Substitutions in an antibody Fv directed at a Sulfurovum MOSC domain-containing protein

The site on this MOSC domain-containing protein from Sulfurovum posed a problem of mixed chemistry. Its strands and loops placed leucines and histidines among aspartates, an arginine and neutral polar groups, so a binder had to cover nonpolar surface without leaving buried charges or hydrogen-bonding groups unpaired. All structures and outcomes described here were predicted by computation, and none was tested by experiment.

Target sequence: MKKVGKVCALFTLDKEIKAPYRQTLLTLDCQGIHDDKHYGSMMERTVLISSTESYTLIKEKIGILIPYGYLGKNLLIDFNPCNLPLGTQLKIGDTLLEIMQNCTLYNHLSTLNKRIPKLLKDDRGIFAKVVQLGHIHQEDTIFLLDTAS

Starting Fv: VH: EVQLQESGPSLVKPSQTLSLTCSVTGDSITSKIWSWIRKFPGNKLEYMGYIASEDRAYYHPSLKSRISITRDTSKNQHYLQLSSVTTEDTATYYCANNKLSYWGEGTLVTVSA VL: DIVLTQSPATLSVTPGDSVSLSCRASQSVEKNLHWYQQKSHESPRLLIKYASVLLSGIPSRFSGSGSGTDFTLSINSVETEDFGMYFCQQSFAEPHTFGGGTKLEIK

The two are predicted to dock like this:
Amino acid sequence: MKKVGKVCALFTLDKEIKAPYRQTLLTLDCQGIHDDKHYGSMMERTVLISSTESYTLIKEKIGILIPYGYLGKNLLIDFNPCNLPLGTQLKIGDTLLEIMQNCTLYNHLSTLNKRIPKLLKDDRGIFAKVVQLGHIHQEDTIFLLDTAS
Amino acid sequence: EVQLQESGPSLVKPSQTLSLTCSVTGDSITSKIWSWIRKFPGNKLEYMGYIASEDRAYYHPSLKSRISITRDTSKNQHYLQLSSVTTEDTATYYCANNKLSYWGEGTLVTVSA
Amino acid sequence: DIVLTQSPATLSVTPGDSVSLSCRASQSVEKNLHWYQQKSHESPRLLIKYASVLLSGIPSRFSGSGSGTDFTLSINSVETEDFGMYFCQQSFAEPHTFGGGTKLEIK
């Protein structure tokens, strides 16, 4: 196992309310994140991960401050996960997550600011599925597992 | 259905350690995070802390030097220990799940000489 | 620590009256504010989560509103079973904290 980063913030998303709910911890099972709008959806799309790098890039290039969580993801981490290969496994807290495809929800980003979708072409977030259930607390260390394991 | 029940002594002397047990039925203690809350005379509630695993617990900063929350998965129980108690620790003690949607019945602990 | 201030401390009403209970946070807790009822000799009961989401099995006469620092629990047409203590609680930041409570009592 190799330490690659940490969890900076956690959110659950509501189906109706546009603002995210900030959490100090998340509970995950094979259907996703408890109390989240994606819970019970397609397994491959139940956990959404974003990076603090995308928020920083928006501030530096556009000059606006997007509050954490408003890019619409559950886990905010301190590195850009979008270059991780499909099937990469991350240990986060008690959980194992398997990296799925990159997020492509262009229209959500456009409603925040028209320049964001293009700016974040390589950092729009990534989906993951739950391989091992458990809990994730803010500030948990993220470990990369070997693909041969 | 999940049920929680606190047990332990109702009277503890100052400077001793308060030890309480929470017994859980209807769910495994490894599947959830379990919390302790206390209610003082005068209806003040304090979130004391929680346990998620044997090496993952959270304690209220004001209690951190005196509190220990542990669990025994074979008995499906979790435990509260509060050392060096004073009369100001007299309260009704509750165990609950992390979301505070299931509460035990509570147990009154009096700290008195 | 985030301080939650509940007012009034005591509210004396007749069954059938409608009431509003206030909870104010010392800093924004966004929507992470929850309401509990505790009747005499009972454990607390979660009524409303995330400021406005009513739990299953809670009567529709209960409702919640607010965000940020100012929150309200409303009871439309109080019934005799509603008398007791009401607490707000924030889960936005650790340590999670409770308000001092409002006692709803019969006039």

Binder residues are marked HC (heavy chain) or LC (light chain), and unmarked residues belong to the target. Numbering is sequential along each chain and follows no antibody scheme. The starting Fv served as the first lead.

(1) LC S91G removed a small CDR-L3 side chain that only grazed target Arg22 and Thr24. The mutant was predicted to bind less avidly than the current lead and was set aside. It could not be placed reliably on the target. The serine's marginal contacts did not explain the loss, although glycine may have loosened the loop.

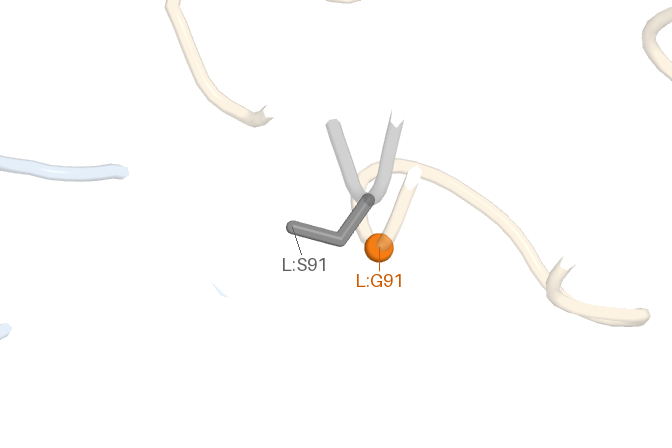
LC S91G, with no target residue near enough to draw; close-ups show the old side chain in gray, the new one in orange and target residues in blue. Here and below, any dashes link polar atoms that lie close in one sampled model; the description keeps to bonds found in a majority of the models.

(2) HC R56H replaced the CDR-H2 arginine that formed salt bridges with target Asp94 and Asp140. The substitution impaired predicted binding and was not kept. No dependable model of the complex emerged. Histidine is shorter than arginine and mostly neutral, so it probably could not pair with the carboxylates.

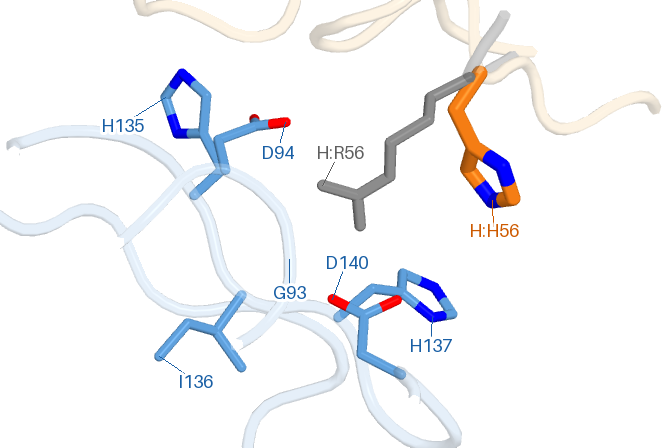
HC R56H, laid onto the lead's pose, with target Asp94, His135, His137 and Asp140.

(3) This mutant combined HC R56N, HC K99S, LC E30D and LC H96E. In the lead, HC Arg56 paired with Asp94 and Asp140, HC Lys99 in CDR-H3 paired with Asp35, LC Glu30 in CDR-L1 brushed Arg22, and LC His96 in CDR-L3 hydrogen-bonded to Thr24. The combination gave a loss in predicted affinity, and the lead stood. The binding geometry was uncertain. Removing positive partners of target aspartates while adding a carboxylate was a plausible cause, but no single substitution could be blamed.

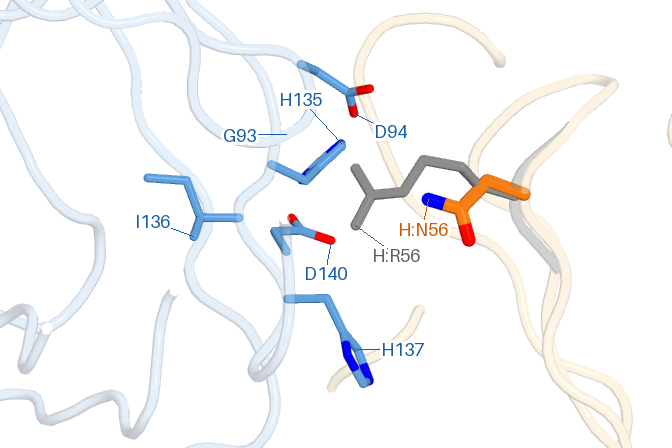
HC R56N, laid onto the lead's pose, with target Asp94, His135, His137 and Asp140.

(4) HC R56Y put an aromatic ring in place of the arginine that bridged Asp94 and Asp140. The computed outcome was a loss of binding, so arginine stayed. The mutant had no well-defined position on the target. Tyrosine offers bulk and a hydroxyl but no positive charge, which suggested that size and hydrogen bonding did not suffice beside these aspartates.

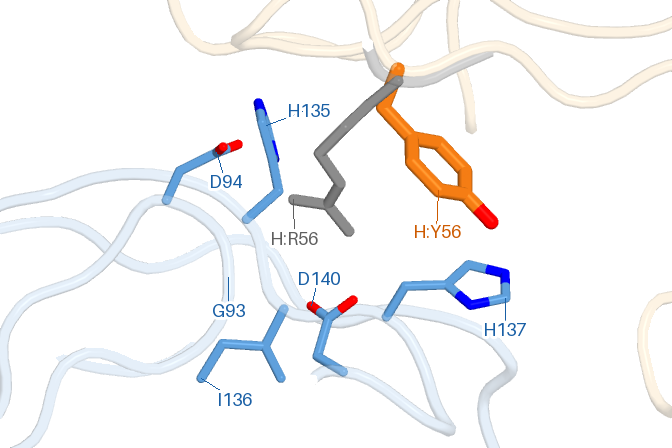
HC R56Y, laid onto the lead's pose, with target Asp94, His135, His137 and Asp140.

(5) HC S31F enlarged a CDR-H1 serine that had no persistent contact with the target. The substitution made for a far better predicted binder, and this mutant became the current lead. HC Phe31 lay against Leu133, probably burying nonpolar surface that serine had left uncovered. Elsewhere, LC Glu30 gained a salt bridge with Arg22 and LC Glu94 a hydrogen bond to Thr24, suggesting that the whole Fv had seated more closely.

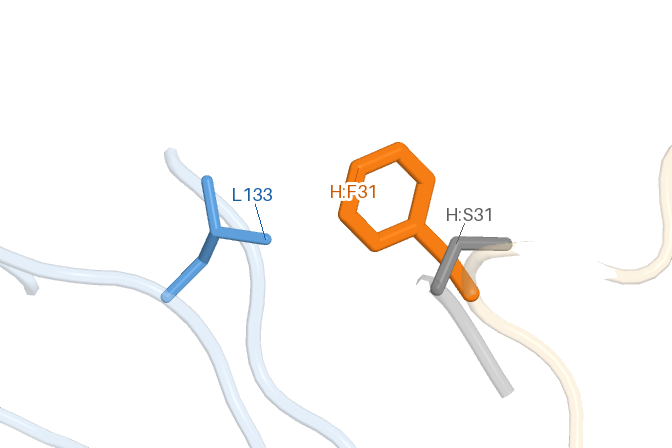
HC S31F with target Leu133.

(6) LC H96F exchanged the CDR-L3 histidine that hydrogen-bonded to Thr24 for a nonpolar ring. Set against the current lead, the mutant was a stronger binder in the model, and the substitution was carried forward with HC S31F. LC Phe96 rested against Thr24 without the hydrogen bond. Threonine has a methyl group as well as a hydroxyl, and covering it with a more easily desolvated ring may have outweighed the lost bond.

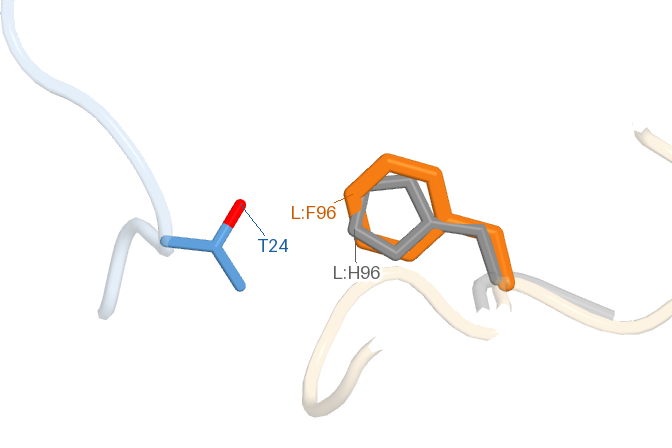
LC H96F with target Thr24.

(7) LC F92Q replaced the CDR-L3 phenylalanine that lay against Arg22. The mutant was expected to bind less avidly than the current lead and was dropped. LC Gln92 made only glancing contact with Arg22 and Thr24. A flexible amide was probably a poor substitute for a broad aromatic face alongside the arginine.

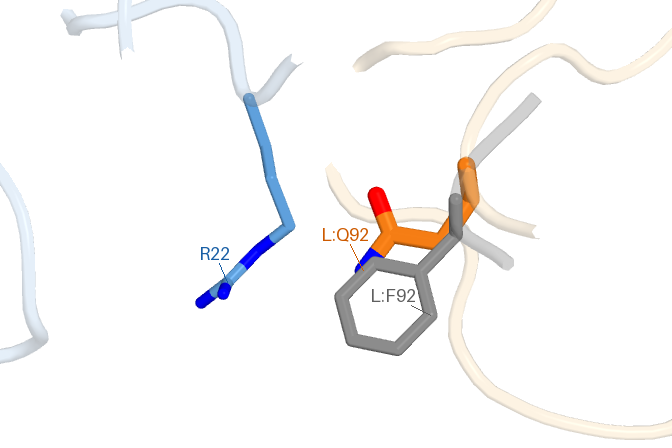
LC F92Q with target Arg22.

(8) HC R56Y was combined with LC Y50H, LC V53T and LC E94Q. HC Arg56 had bridged Asp94 and Asp140 and leaned on His135. In CDR-L2, LC Tyr50 had contacted Tyr21 and hydrogen-bonded to Gln23, while LC Val53 touched Ile17. LC Glu94 in CDR-L3 had packed against and hydrogen-bonded to Thr24 and His137. Together the substitutions severely impaired predicted binding, and none was retained. No trustworthy arrangement of the complex was obtained. Contacts on both chains may have suffered, but their shares could not be separated in this mutant.

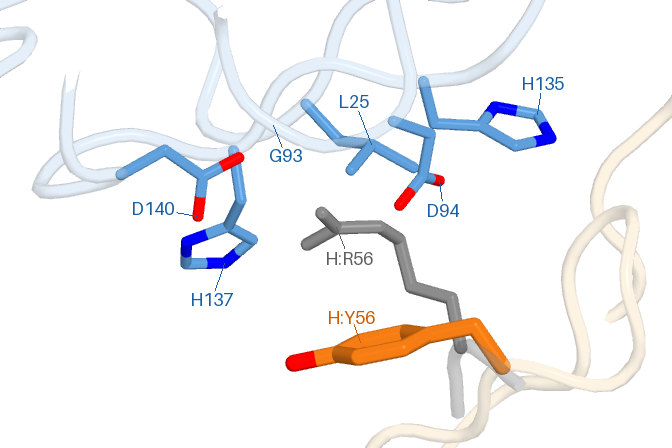
HC R56Y, laid onto the lead's pose, with target Leu25, Asp94, His135, His137 and Asp140.

(9) HC R56Y was next made alone in the current lead, removing the arginine that engaged Asp94, Asp140 and His135. It gave a large loss in predicted affinity and was again discarded. The mutant could not be positioned with confidence. This substitution was thus enough for a large loss by itself, and the added phenylalanines apparently did not compensate for the missing charge.

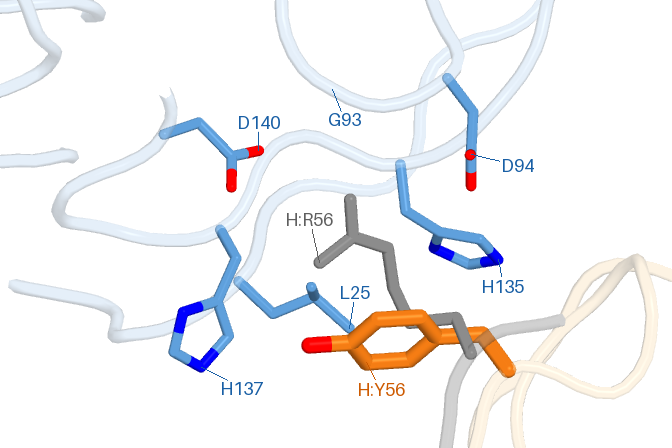
HC R56Y with target Leu25, Asp94, His135, His137 and Asp140.

(10) LC E94Q, also made alone, neutralized the glutamate that packed against and hydrogen-bonded to Thr24 and His137. The modelled outcome was a loss of binding, and glutamate was retained. LC Gln94 merely skimmed Thr24, while His137 gained hydrogen bonds with HC Tyr50 and HC Arg56 and packed against the latter. Because glutamine and glutamate are similar in size, the difference probably lay in the carboxylate, a stronger hydrogen-bond acceptor than the amide.

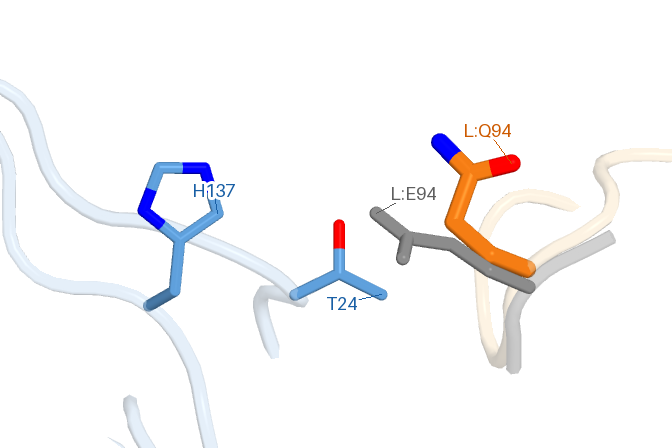
LC E94Q with target Thr24 and His137.

(11) HC A52Y enlarged a CDR-H2 alanine that touched His135 and hydrogen-bonded to it through the binder's backbone. The substitution made for a better predicted binder and joined the current lead. HC Tyr52 kept both interactions and also reached Leu25, so wider coverage of the target's strands was the likely benefit. HC Tyr50 gained a hydrogen bond to His137, whereas HC Lys99 lost one to Gln23 and LC Glu94 no longer packed against His137.

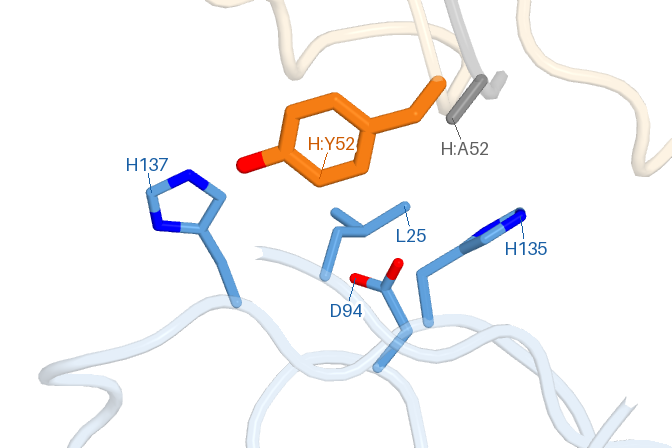
HC A52Y with target Leu25, Asp94, His135 and His137.

(12) This mutant carried HC Y52Q, HC R56K, LC E30Y and LC E94N. In the lead, HC Tyr52 covered Leu25 and His135, HC Arg56 paired with Asp94 and Asp140, LC Glu30 paired with Arg22, and LC Glu94 hydrogen-bonded to Thr24 and His137. Compared with the current lead, the mutant was computed to be a far weaker binder and was rejected. Its binding mode remained unresolved. Loss of the HC Tyr52 ring and the LC Glu94 carboxylate may have contributed, and it stayed unknown whether lysine alone could replace HC Arg56.

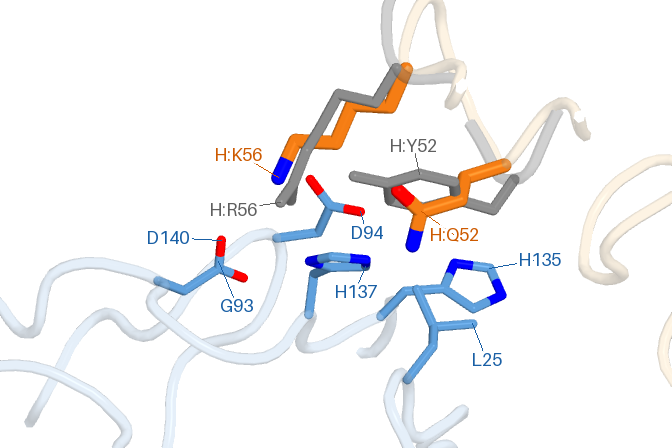
HC Y52Q and HC R56K, laid onto the lead's pose, with target Leu25, Asp94, His135, His137 and Asp140.

(13) HC Y52T put a short, branched residue in place of the tyrosine spanning Leu25 and His135. The mutant was predicted to bind far less avidly than the current lead, which was kept. HC Thr52 still touched His135 but lacked both the Leu25 contact and the backbone hydrogen bond. HC Tyr50 now met Leu25 and HC Ser53 hydrogen-bonded to His135, but HC Glu54 came close to Asp94. Repulsion between these carboxylates may have added to the cost of the lost contacts.

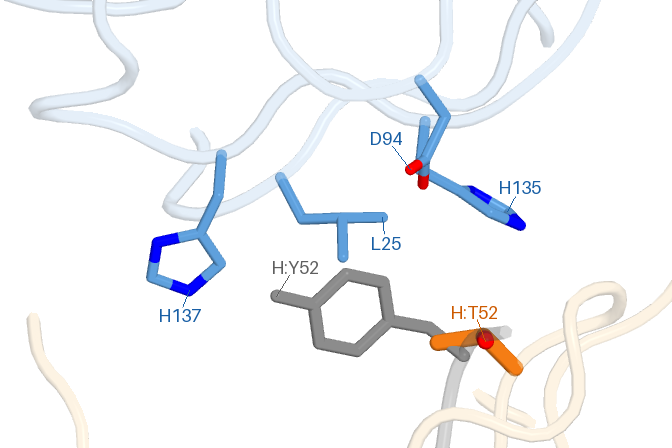
HC Y52T with target Leu25, Asp94, His135 and His137.

(14) HC I33V shortened the CDR-H1 isoleucine that sat against Leu25 and His135. The substitution did not appreciably move predicted binding, and the lead was unchanged. HC Val33 held on to Leu25 but not His135, and HC Lys99 regained its hydrogen bond to Gln23. Either the extra carbon contributed little or these changes offset each other.

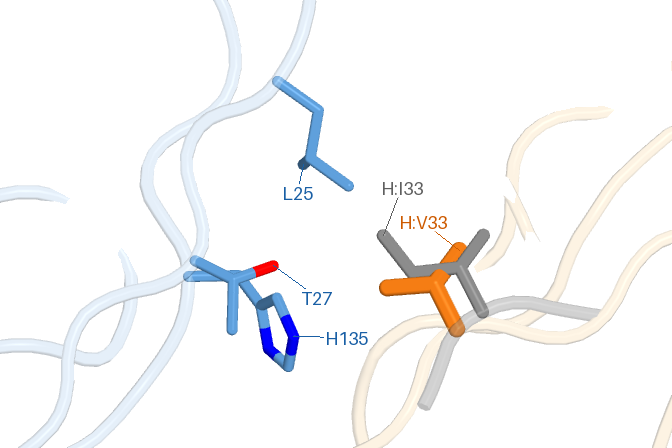
HC I33V with target Leu25, Thr27 and His135.

(15) HC Y52P introduced proline where tyrosine covered Leu25 and His135 and made a backbone hydrogen bond to the latter. The computed outcome was a large loss of binding, and tyrosine stayed. Like threonine, HC Pro52 touched His135 but lost the Leu25 contact and the hydrogen bond. That shared deficit was the likely cause, and proline may also have constrained the loop unfavorably.

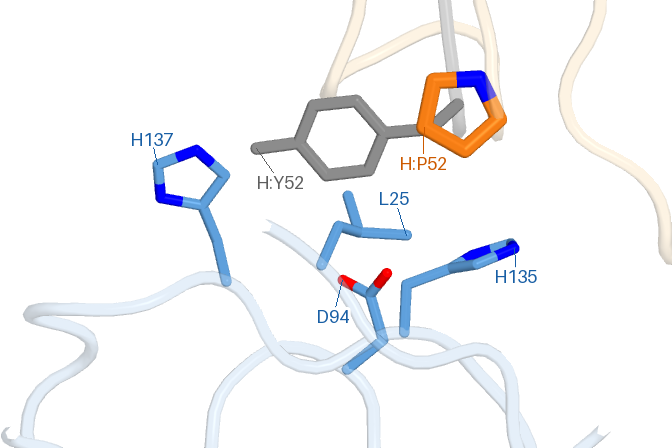
HC Y52P with target Leu25, Asp94, His135 and His137.

(16) LC F92Y added a hydroxyl to the ring lying against Arg22. Set against the current lead, the mutant was a roughly equivalent binder by prediction and was not adopted. LC Tyr92 met Arg22 as phenylalanine had. Taken with the glutamine mutant, this suggested that the ring mattered and the hydroxyl added little.

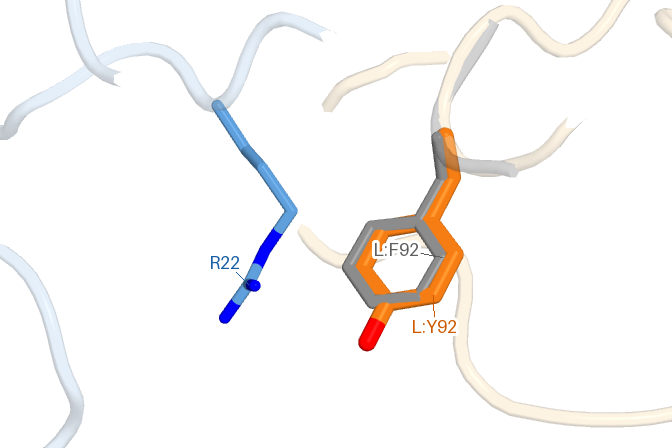
LC F92Y with target Arg22.

(17) HC I33V, HC Y50F, HC N98H and LC F92W were made together. HC Ile33 had touched Leu25 and His135, HC Tyr50 in CDR-H2 had hydrogen-bonded to His137, HC Asn98 in CDR-H3 had lacked any lasting contact, and LC Phe92 had lain against Arg22. The set made for a better predicted binder and became the current lead. HC Val33, HC Phe50 and HC His98 all gathered around Leu25, with HC Val33 also touching His135, and LC Trp92 covered Arg22. HC Lys99 exchanged its Asp35 salt bridge for a hydrogen bond to Gln23, and LC Glu30 lost its salt bridge with Arg22. LC Glu94 gained packing against His137 and a hydrogen bond to Gln138. Fuller burial of Leu25 was a plausible reason for the gain, but no single substitution could be credited; only HC I33V had been made alone, with no clear effect.

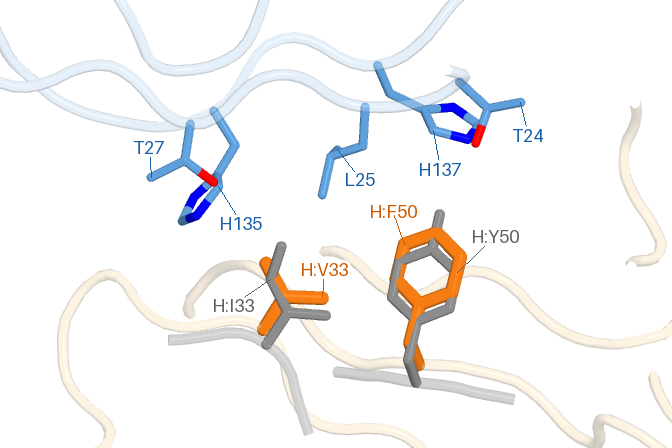
HC I33V and HC Y50F with target Thr24, Leu25, Thr27, His135 and His137.

Mutant 17 was the best design overall. It carried HC S31F, I33V, Y50F, A52Y and N98H together with LC F92W and H96F. Its interface was modelled with confidence, and it was predicted to bind far better than the starting Fv.

Final Fv: VH: EVQLQESGPSLVKPSQTLSLTCSVTGDSITFKVWSWIRKFPGNKLEYMGFIYSEDRAYYHPSLKSRISITRDTSKNQHYLQLSSVTTEDTATYYCANHKLSYWGEGTLVTVSA VL: DIVLTQSPATLSVTPGDSVSLSCRASQSVEKNLHWYQQKSHESPRLLIKYASVLLSGIPSRFSGSGSGTDFTLSINSVETEDFGMYFCQQSWAEPFTFGGGTKLEIK

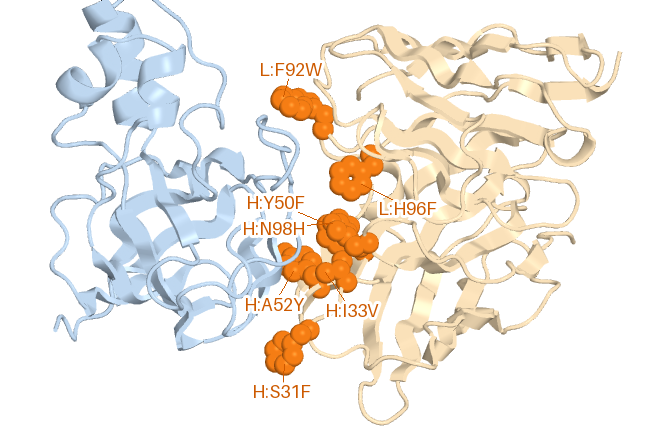
The final complex, with the target in pale blue, the binder in pale orange and side chains that differ from the start as orange spheres.

For this target, the predictions favored aromatic packing built around retained charged anchors. The anchors were an arginine at HC 56, facing Asp94 and Asp140, and a glutamate at LC 94, facing Thr24 and His137. The preferred rings were phenylalanine at HC 31 against Leu133, tyrosine at HC 52 across Leu25 and His135, phenylalanine at LC 96 against Thr24, and an aromatic residue at LC 92 against Arg22. Either isoleucine or valine served at HC 33. Phenylalanine at HC 50, histidine at HC 98 and tryptophan at LC 92 were supported only as part of a combination, in which the salt bridges to Asp35 and Arg22 were dispensable. The predictions disfavored histidine or tyrosine at HC 56, glutamine at LC 92 or LC 94, threonine or proline at HC 52, and glycine at LC 91.